# A nanobody against a tetratricopeptide repeat protein

Our starting design is a 122-residue nanobody, modelled against the helices of a tetratricopeptide repeat-containing protein from Gammaproteobacteria. All the structures and binding effects here are computed rather than measured, and they could be mistaken.

The target: MATSKRVLGTEHPNTLANLNNLAGLYQAQGRYGEAEPLYQSILASRERVLGAEHPDTLLSLNNLAGLYYTQDRYSEAEPLFQRALAVSKRVLGDEHPYTIASLSGLAELYRKQEL

The starting nanobody: QVQLVESGGGLVQAGGSLRLSCAASGLTGGFWLVGWFRQAPGKEREFVAAINWRGSTYYADSVKGRFTISRDNSKNTQYLQMNSLKPEDTAVYYCAAIPLFGGSDDGNGLYWGQGTQVTVSS

Computed backbone of the complex, before any changes:
């Protein structure tokens, strides 16, 4: 069957939001292998288009880290949570919701590794 | 769709107590951090307390020992028990939900309730 899928403008904001929603749907269904490449593509596009410190880029970092975390892929999750936390603290502040969320994610990752 | 509805605000004398509730709907999939933020007139919104999917709690220094966040899994509801209230605690209190691991179906990374007023008189 010939592919009819258009090459989406992966850097367009609406396209990235739709891909993120699709990745989230796959993850909710336990389809991690289908979600991972989407989250990776979204992160890369947002890093290039919006920059490494943009809130949407931080959301993408946490989403990919979370995907790895739920699969017990701690060595892949940890650097993403660490980066999201460090950037959120510097750019958004210690009390920003994204900072608290990244801190919580990283703390729970370390707890699971100790067990 | 994620919806957060706060209740339990009101007027109370200094030293008194209030219990805020946040009823949540639409929190599907993923792991969620839920919590409370507050905003006094002329000030920035500030963190108060949060609780994650494992029950780990986080508190701002200004409320430690006086406020307790908890949740009731059977009611999809979080609570903020506020004891030993001070006039400085006067603010609009907002419930918040933050998906940690892809819990949003609309691409948003942060959801807010409409707020509930807490007024502490001296």
């Amino acid at each position: 069957m010939a592919t009819s899928k258009r090459v989406l403008g992966t850097e367009h904001p609406n396209t990235l939001a739709n891909l993120n929603n699709l990745a989230g749907l796959y993850q909710a269904q336990g389809r991690y292998g289908e979600a991972e490449p989407l989250y990776q593509s979204i992160l890369a596009s947002r890093e290039r288009v919006l920059g490494a410190e943009h809130p949407d880029t931080l959301l993408s970092l946490n989403n990919l880290a979370g995907l790895y975390y739920t699969q017990d892929r701690y060595s892949e999750a940890e650097p993403l949570f660490q980066r999201a936390l460090a950037v959120s603290k510097r750019v958004l502040g210690d009390e920003h919701p994204y900072t608290i969320a990244s801190l919580s994610g990283l703390a729970e990752l370390y707890r699971k590794q100790e067990l | 769709q994620v919806q957060l509805v706060e209740s339990g605000g009101g007027l109370v004398q200094a030293g008194g107590s209030l219990r805020l509730s946040c009823a949540a709907s639409g929190l599907t999939g993923g792991f969620w951090l839920v919590g409370w933020f507050r905003q006094a007139p002329g000030k920035e919104r500030e963190f108060v307390a949060a609780i994650n999917w494992r029950g780990s709690t986080y508190y701002a220094d200004s409320v430690k020992g006086r406020f307790t966040i908890s949740r009731d899994n059977s009611k999809n509801t979080q609570y903020l028990q506020m004891n030993s209230l001070k006039p400085e605690d006067t603010a609009v209190y907002y419930c918040a939900a933050i998906p940690l691991f892809g819990g949003s179906d609309d691409g948003n990374g942060l959801y807010w309730g409409q707020g509930t007023q807490v007024t502490v008189s001296s």

Numbering runs sequentially along each chain, without an antibody scheme. The binder's framework covers target E95, P97 and I100, while CDR1 touches T70, I100 and A101. CDR2 gathers around target S104 and E108, and CDR3 reaches across to N21, N63 and Y69.

Each trial mutates the binder and compares it with the parent sequence, our best design up to that point. Only an improvement is carried forward.

## Trial 1: F31M/L33N

We begin in CDR1, where F31 rests on target T70 and L33 against I100 and A101. Once F31M/L33N is made, the predicted interaction is badly undermined. The variant has no reliable placement on the target. Putting an amide against nonpolar side chains may be costly, but so may losing the ring.

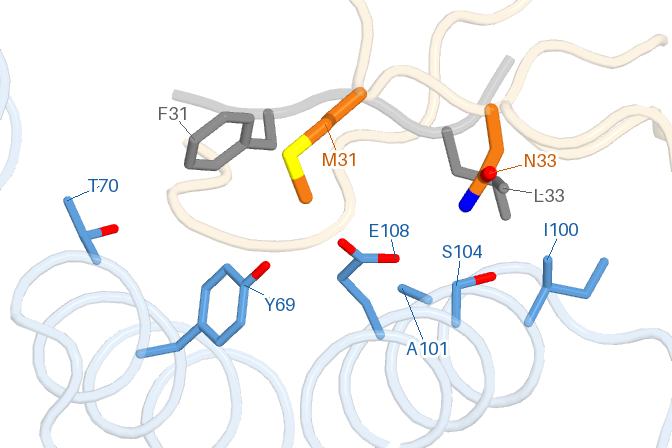
L33N and F31M near target T70, I100 and A101, with old side chains gray, new ones orange and target residues blue. Here and below, any dashes link polar atoms that lie close in one sampled model; only those that persist from model to model count as bonds in the text.

## Trial 2: S104G

The binder's own S104, in CDR3, only grazes target N21. The computed verdict on S104G is that it stabilizes binding, so it joins the parent sequence. Glycine grazes N21 too, leaving the gain unexplained by contacts. Perhaps its backbone freedom helps the loop settle.

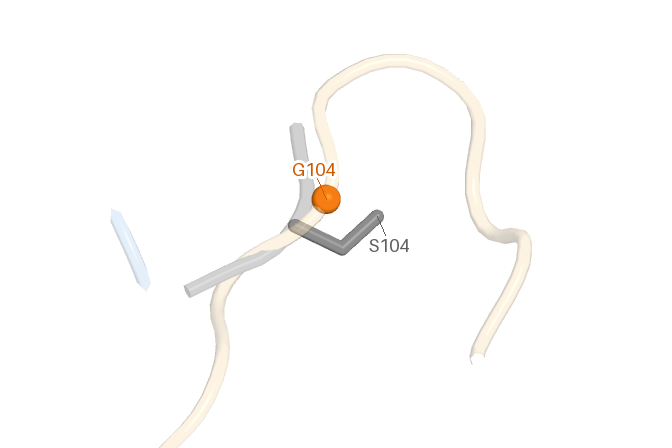
Binder mutation S104G, with no target residue near enough to draw.

## Trial 3: F31P/Y58I

F31 touches target T70, while Y58 in CDR2 lies against target S104 and hydrogen-bonds to it. Set against the parent sequence, F31P/Y58I is predicted to bind far worse. Proline makes no lasting contact, and isoleucine meets L103 instead, although binder L33 picks up S104. Two aromatic rings go at once, so we cannot divide the blame.

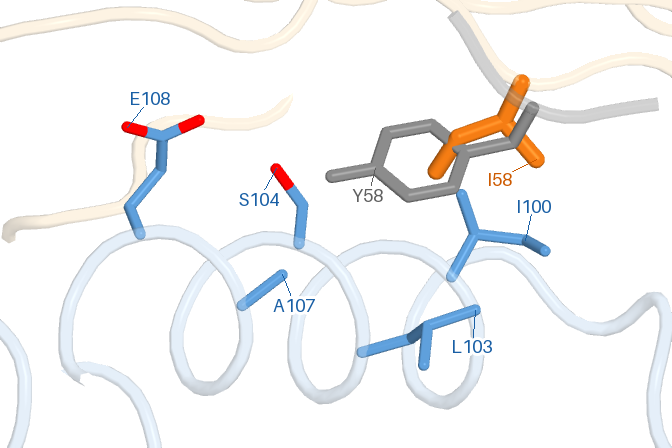
Y58I beside target L103, S104 and A107.

## Trial 4: S56L

S56, in CDR2, hydrogen-bonds to target E108. In predicted binding, S56L greatly underperforms the parent sequence. Leucine cannot make that bond and finds no stable partner. Binder N52 also loses its bond to E108, while F31 and W53 lose target T70 and Y69. The small hydroxyl seems to help seat this whole region.

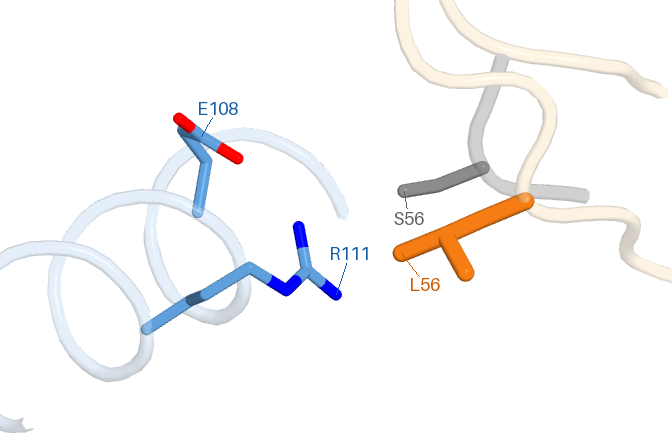
S56L beside target E108 and R111.

## Trial 5: L33I/G104V

L33 contacts target I100 and A101, and binder G104 brushes N21. Placed in the parent sequence, L33I/G104V shifts predicted binding unfavorably. Isoleucine adds target S104 and valine skims N20, N21 and L59, but binder F47 loses its backbone hydrogen bond to E95 and F101 leaves Y69. Both newcomers branch close to the backbone, and either might distort the fit.

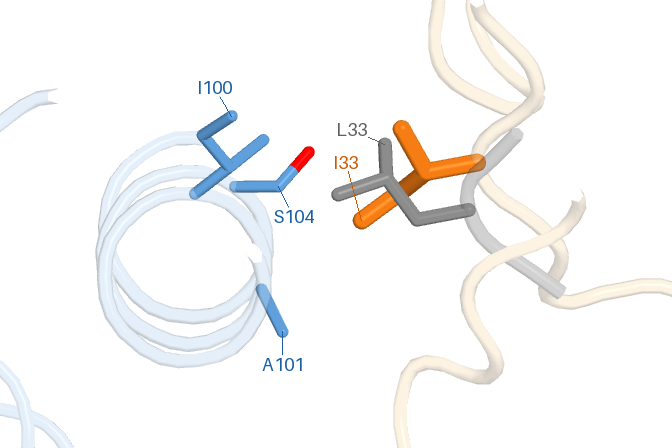
L33I beside target I100, A101 and S104.

## Trial 6: G104N/G109A

These CDR3 glycines touch the target lightly, G104 at N21 and G109 at L59 and Y98. Here is the call for G104N/G109A: predicted binding is down. Asparagine still only brushes N21, and alanine has no persistent contact. The loop may be giving up flexibility for little return.

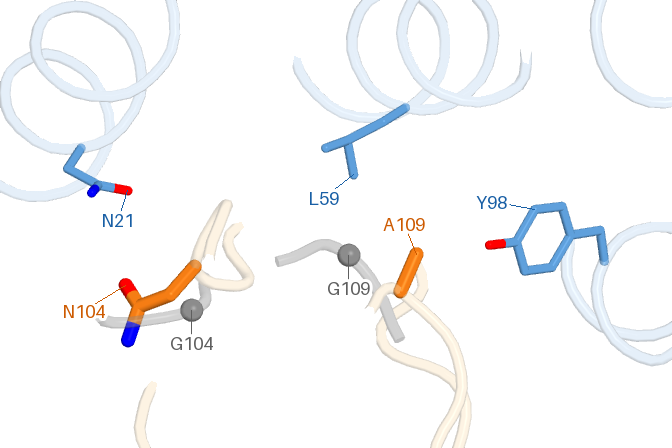
G104N and G109A near target N21, L59 and Y98.

## Trial 7: W53Y

W53, in CDR2, lies against target Y69 and E108. Once W53Y is made, the modelled interaction is severely weakened, and no trustworthy pose emerges. This is a single mutation, so being aromatic is apparently not enough. Tryptophan's broader double ring may be needed to span the two residues.

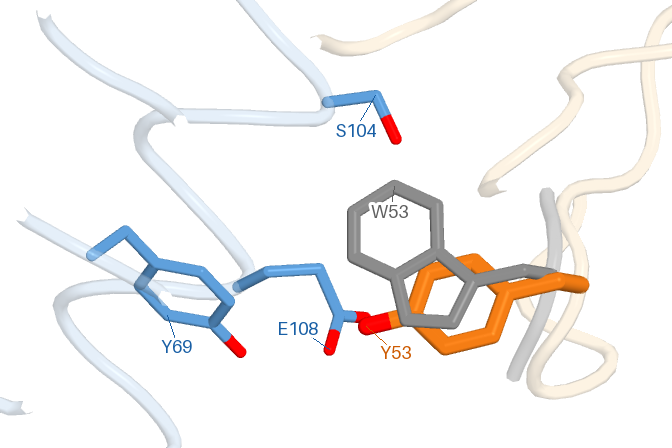
W53Y among target Y69, S104 and E108.

## Trial 8: A50L

A50, in CDR2, just reaches target I100. For A50L, the computed verdict is destabilizing for binding. Leucine does press against I100, but binder F47 loses its backbone bond to E95 and F31 leaves T70. The added bulk probably nudges the binder out of position, so one closer contact costs us others.

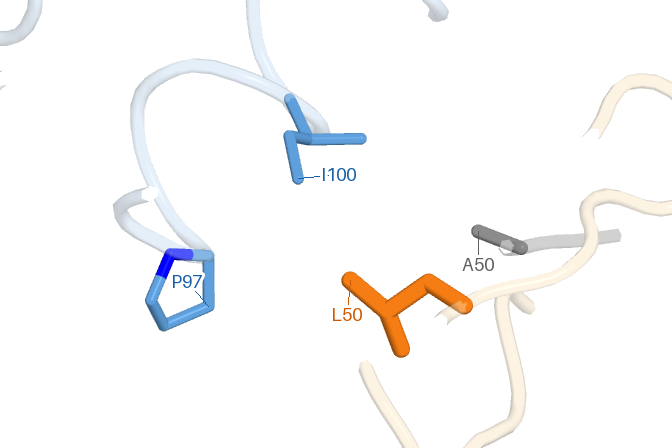
A50L beside target P97 and I100.

## Trial 9: Y58F/P99R

Y58 offers its ring and a hydrogen bond to target S104, while P99 in CDR3 has no regular partner. Compared with the parent sequence, Y58F/P99R is predicted to bind better, and we keep both mutations.

Phenylalanine lies against S104 and A107, and arginine makes no lasting contact. Binder I98 gains target Y98 and L100 gains N62, though the salt bridge from binder R54 to E108 drops out. The hydroxyl looks dispensable, but the benefit could come from either the nonpolar ring or a reshaped CDR3.

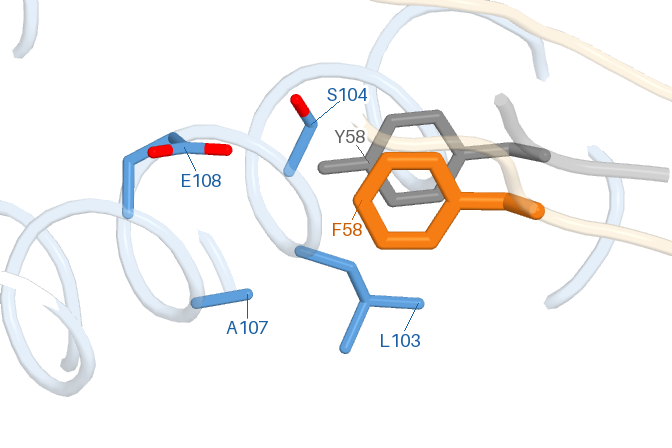
Y58F beside target L103, S104 and A107.

## Trial 10: L100N/G107S

In CDR3, L100 touches target N62 and A101, while G107 has no consistent contact. L100N/G107S outperforms the parent sequence in predicted binding, and both mutations carry forward.

Asparagine stays against A101 and hydrogen-bonds to its backbone and to target S104. Serine finds no regular partner. Binder L33 gains target S104 and F58 gains L103, while I98 loses Y98 and A101. The new hydrogen bonds are a plausible explanation, though neither mutation is tested alone.

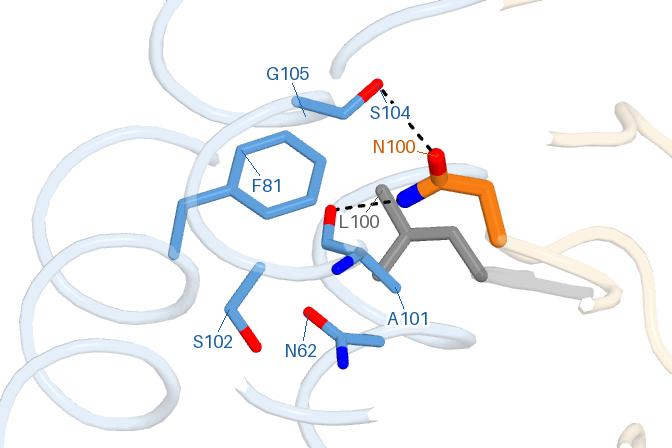
L100N near target N62, A101 and S104.

## Trial 11: N52K/F58N

In CDR2, N52 hydrogen-bonds to target S104 and E108, and F58 covers L103, S104 and A107. Introducing N52K/F58N shifts predicted binding sharply for the worse, with no dependable pose. Lysine might seem a natural partner for E108, but it may be too long here, and the ring at 58 disappears simultaneously.

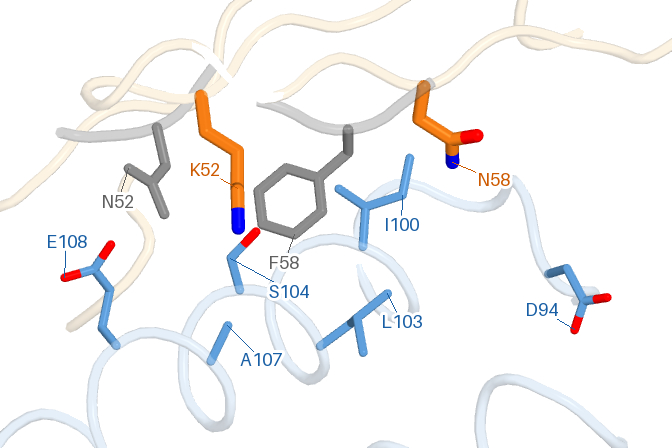
F58N and N52K near target L103, S104, A107 and E108.

## Trial 12: F31N

We return to F31, resting on target T70. The call for F31N is that predicted binding is down. Asparagine holds no contact, which suggests that the ring supplies useful surface a small polar side chain cannot replace.

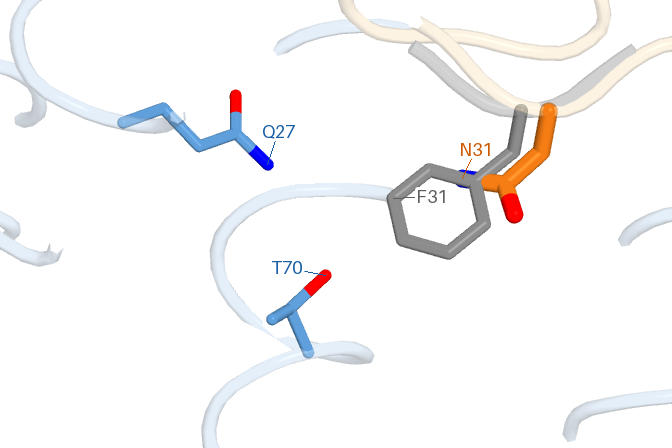
F31N near target Q27 and T70.

## Trial 13: F31L/N52D

F31 meets target T70, and N52 bridges S104 and E108. Once F31L/N52D is made, the predicted interaction is greatly undermined. Leucine merely skims Y69, and aspartate keeps only the bond to S104. Binder S56 loses E108, W53 loses Y69 and L33 loses S104. Repulsion between aspartate and E108 is a likely contributor, alongside the missing ring.

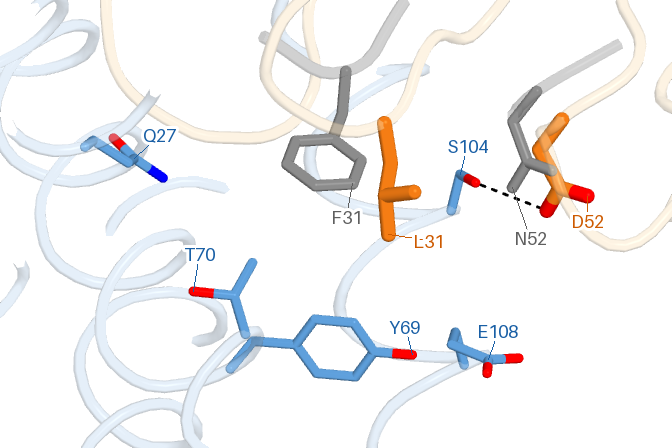
N52D and F31L near target Y69, T70, S104 and E108.

## Trial 14: A50Y/R54D

A50 sits at the edge of target I100. R54, in CDR2, forms a salt bridge with E108 in the current parent sequence, despite the nearby positive charge of target R111. The computed verdict on A50Y/R54D is strongly destabilizing, and the variant has no credible pose. Aspartate might complement R111, but would face the negative E108. Tyrosine could also crowd position 50, as leucine seemed to.

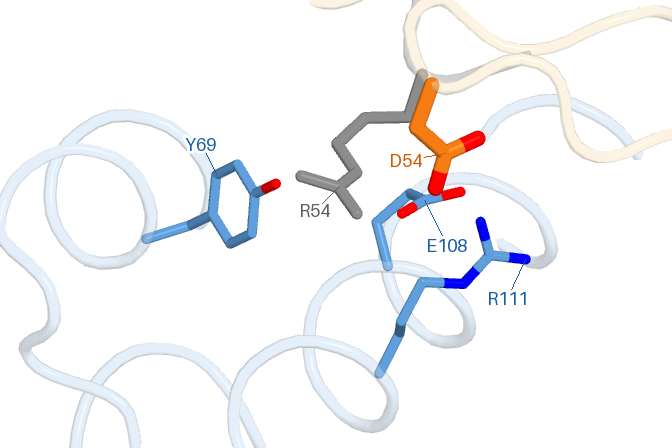
R54D laid onto the parent's pose, near target Y69, E108 and R111.

## Trial 15: F58T

F58 spans target L103, S104 and A107. Measured only by prediction against the parent sequence, F58T is judged worse. Threonine loses hold of that patch, and binder L33 and N100 both lose their links to S104. Added contacts from binder I98 and L110 do not compensate. The ring probably supports its neighbors as well as covering the helix.

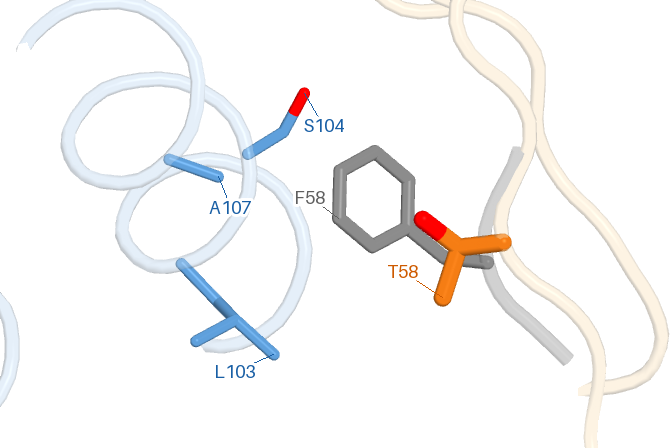
F58T beside target L103, S104 and A107.

## Trial 16: G103E

G103, in CDR3, lightly touches target N20, G24, Y39 and N63. G103E underperforms the parent sequence in predicted binding. Glutamate rests on G24, and binder D106 gains a salt bridge with target R46, so the contacts do not explain the decline. A charged side chain may fit poorly in this close space.

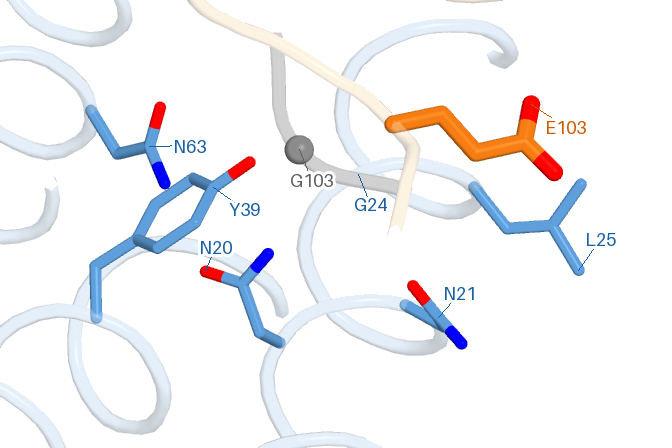
G103E among target N20, G24, Y39 and N63.

## Trial 17: N100P/G104Q

N100 hydrogen-bonds to target A101 and S104, while binder G104 brushes N20 and N21. Placed in the parent sequence, N100P/G104Q moves predicted binding unfavorably. Proline still touches A101 but makes neither bond, and glutamine reaches L59. The lost bonds or a stiffer loop could be responsible.

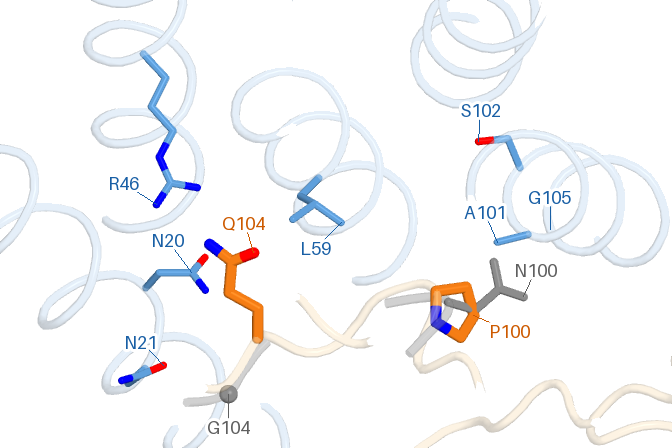
N100P and G104Q near target N21, L59 and A101.

## What this target wants

The best design comes from trial 10 and carries Y58F/P99R/L100N/S104G/G107S. It is predicted to bind far better than the start, with a confidently modelled interface.

Its sequence: QVQLVESGGGLVQAGGSLRLSCAASGLTGGFWLVGWFRQAPGKEREFVAAINWRGSTFYADSVKGRFTISRDNSKNTQYLQMNSLKPEDTAVYYCAAIRNFGGGDDSNGLYWGQGTQVTVSS

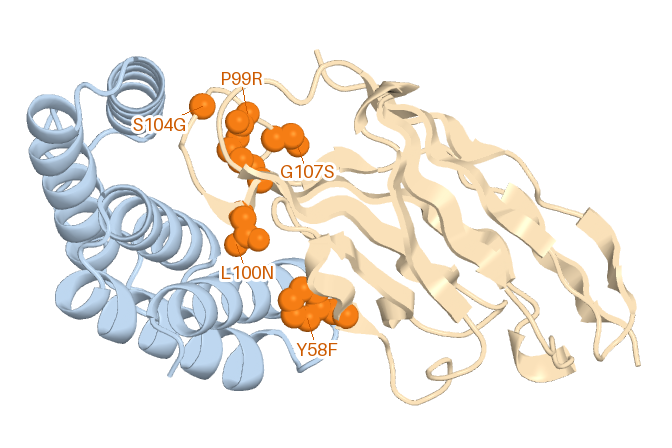
The final complex, with the target pale blue, the binder pale orange and side chains that differ from the start as orange spheres.

The predictions favor aromatic rings at three binder positions: phenylalanine at 31 against target T70, tryptophan at 53 across Y69 and E108, and phenylalanine at 58 over L103, S104 and A107. Around target S104 and E108 they favor polar partners, namely binder N52, R54, S56 and N100, although only S56 is tested by itself.

The models also place binder L33, F37, F47, I98, L110 and W112 over the nonpolar stretch of target P97, I100 and A101, with F101 against Y69 and F81. Of these binder positions, only 33 is varied, and never alone.

Finally, the predictions favor keeping binder position 50 small and 103 and 104 as glycine. They argue against shrinking the rings, putting leucine at 56 and, less certainly, bringing acidic side chains near target E108. An added contact is no guarantee of better predicted binding, especially when it disturbs the ones already there.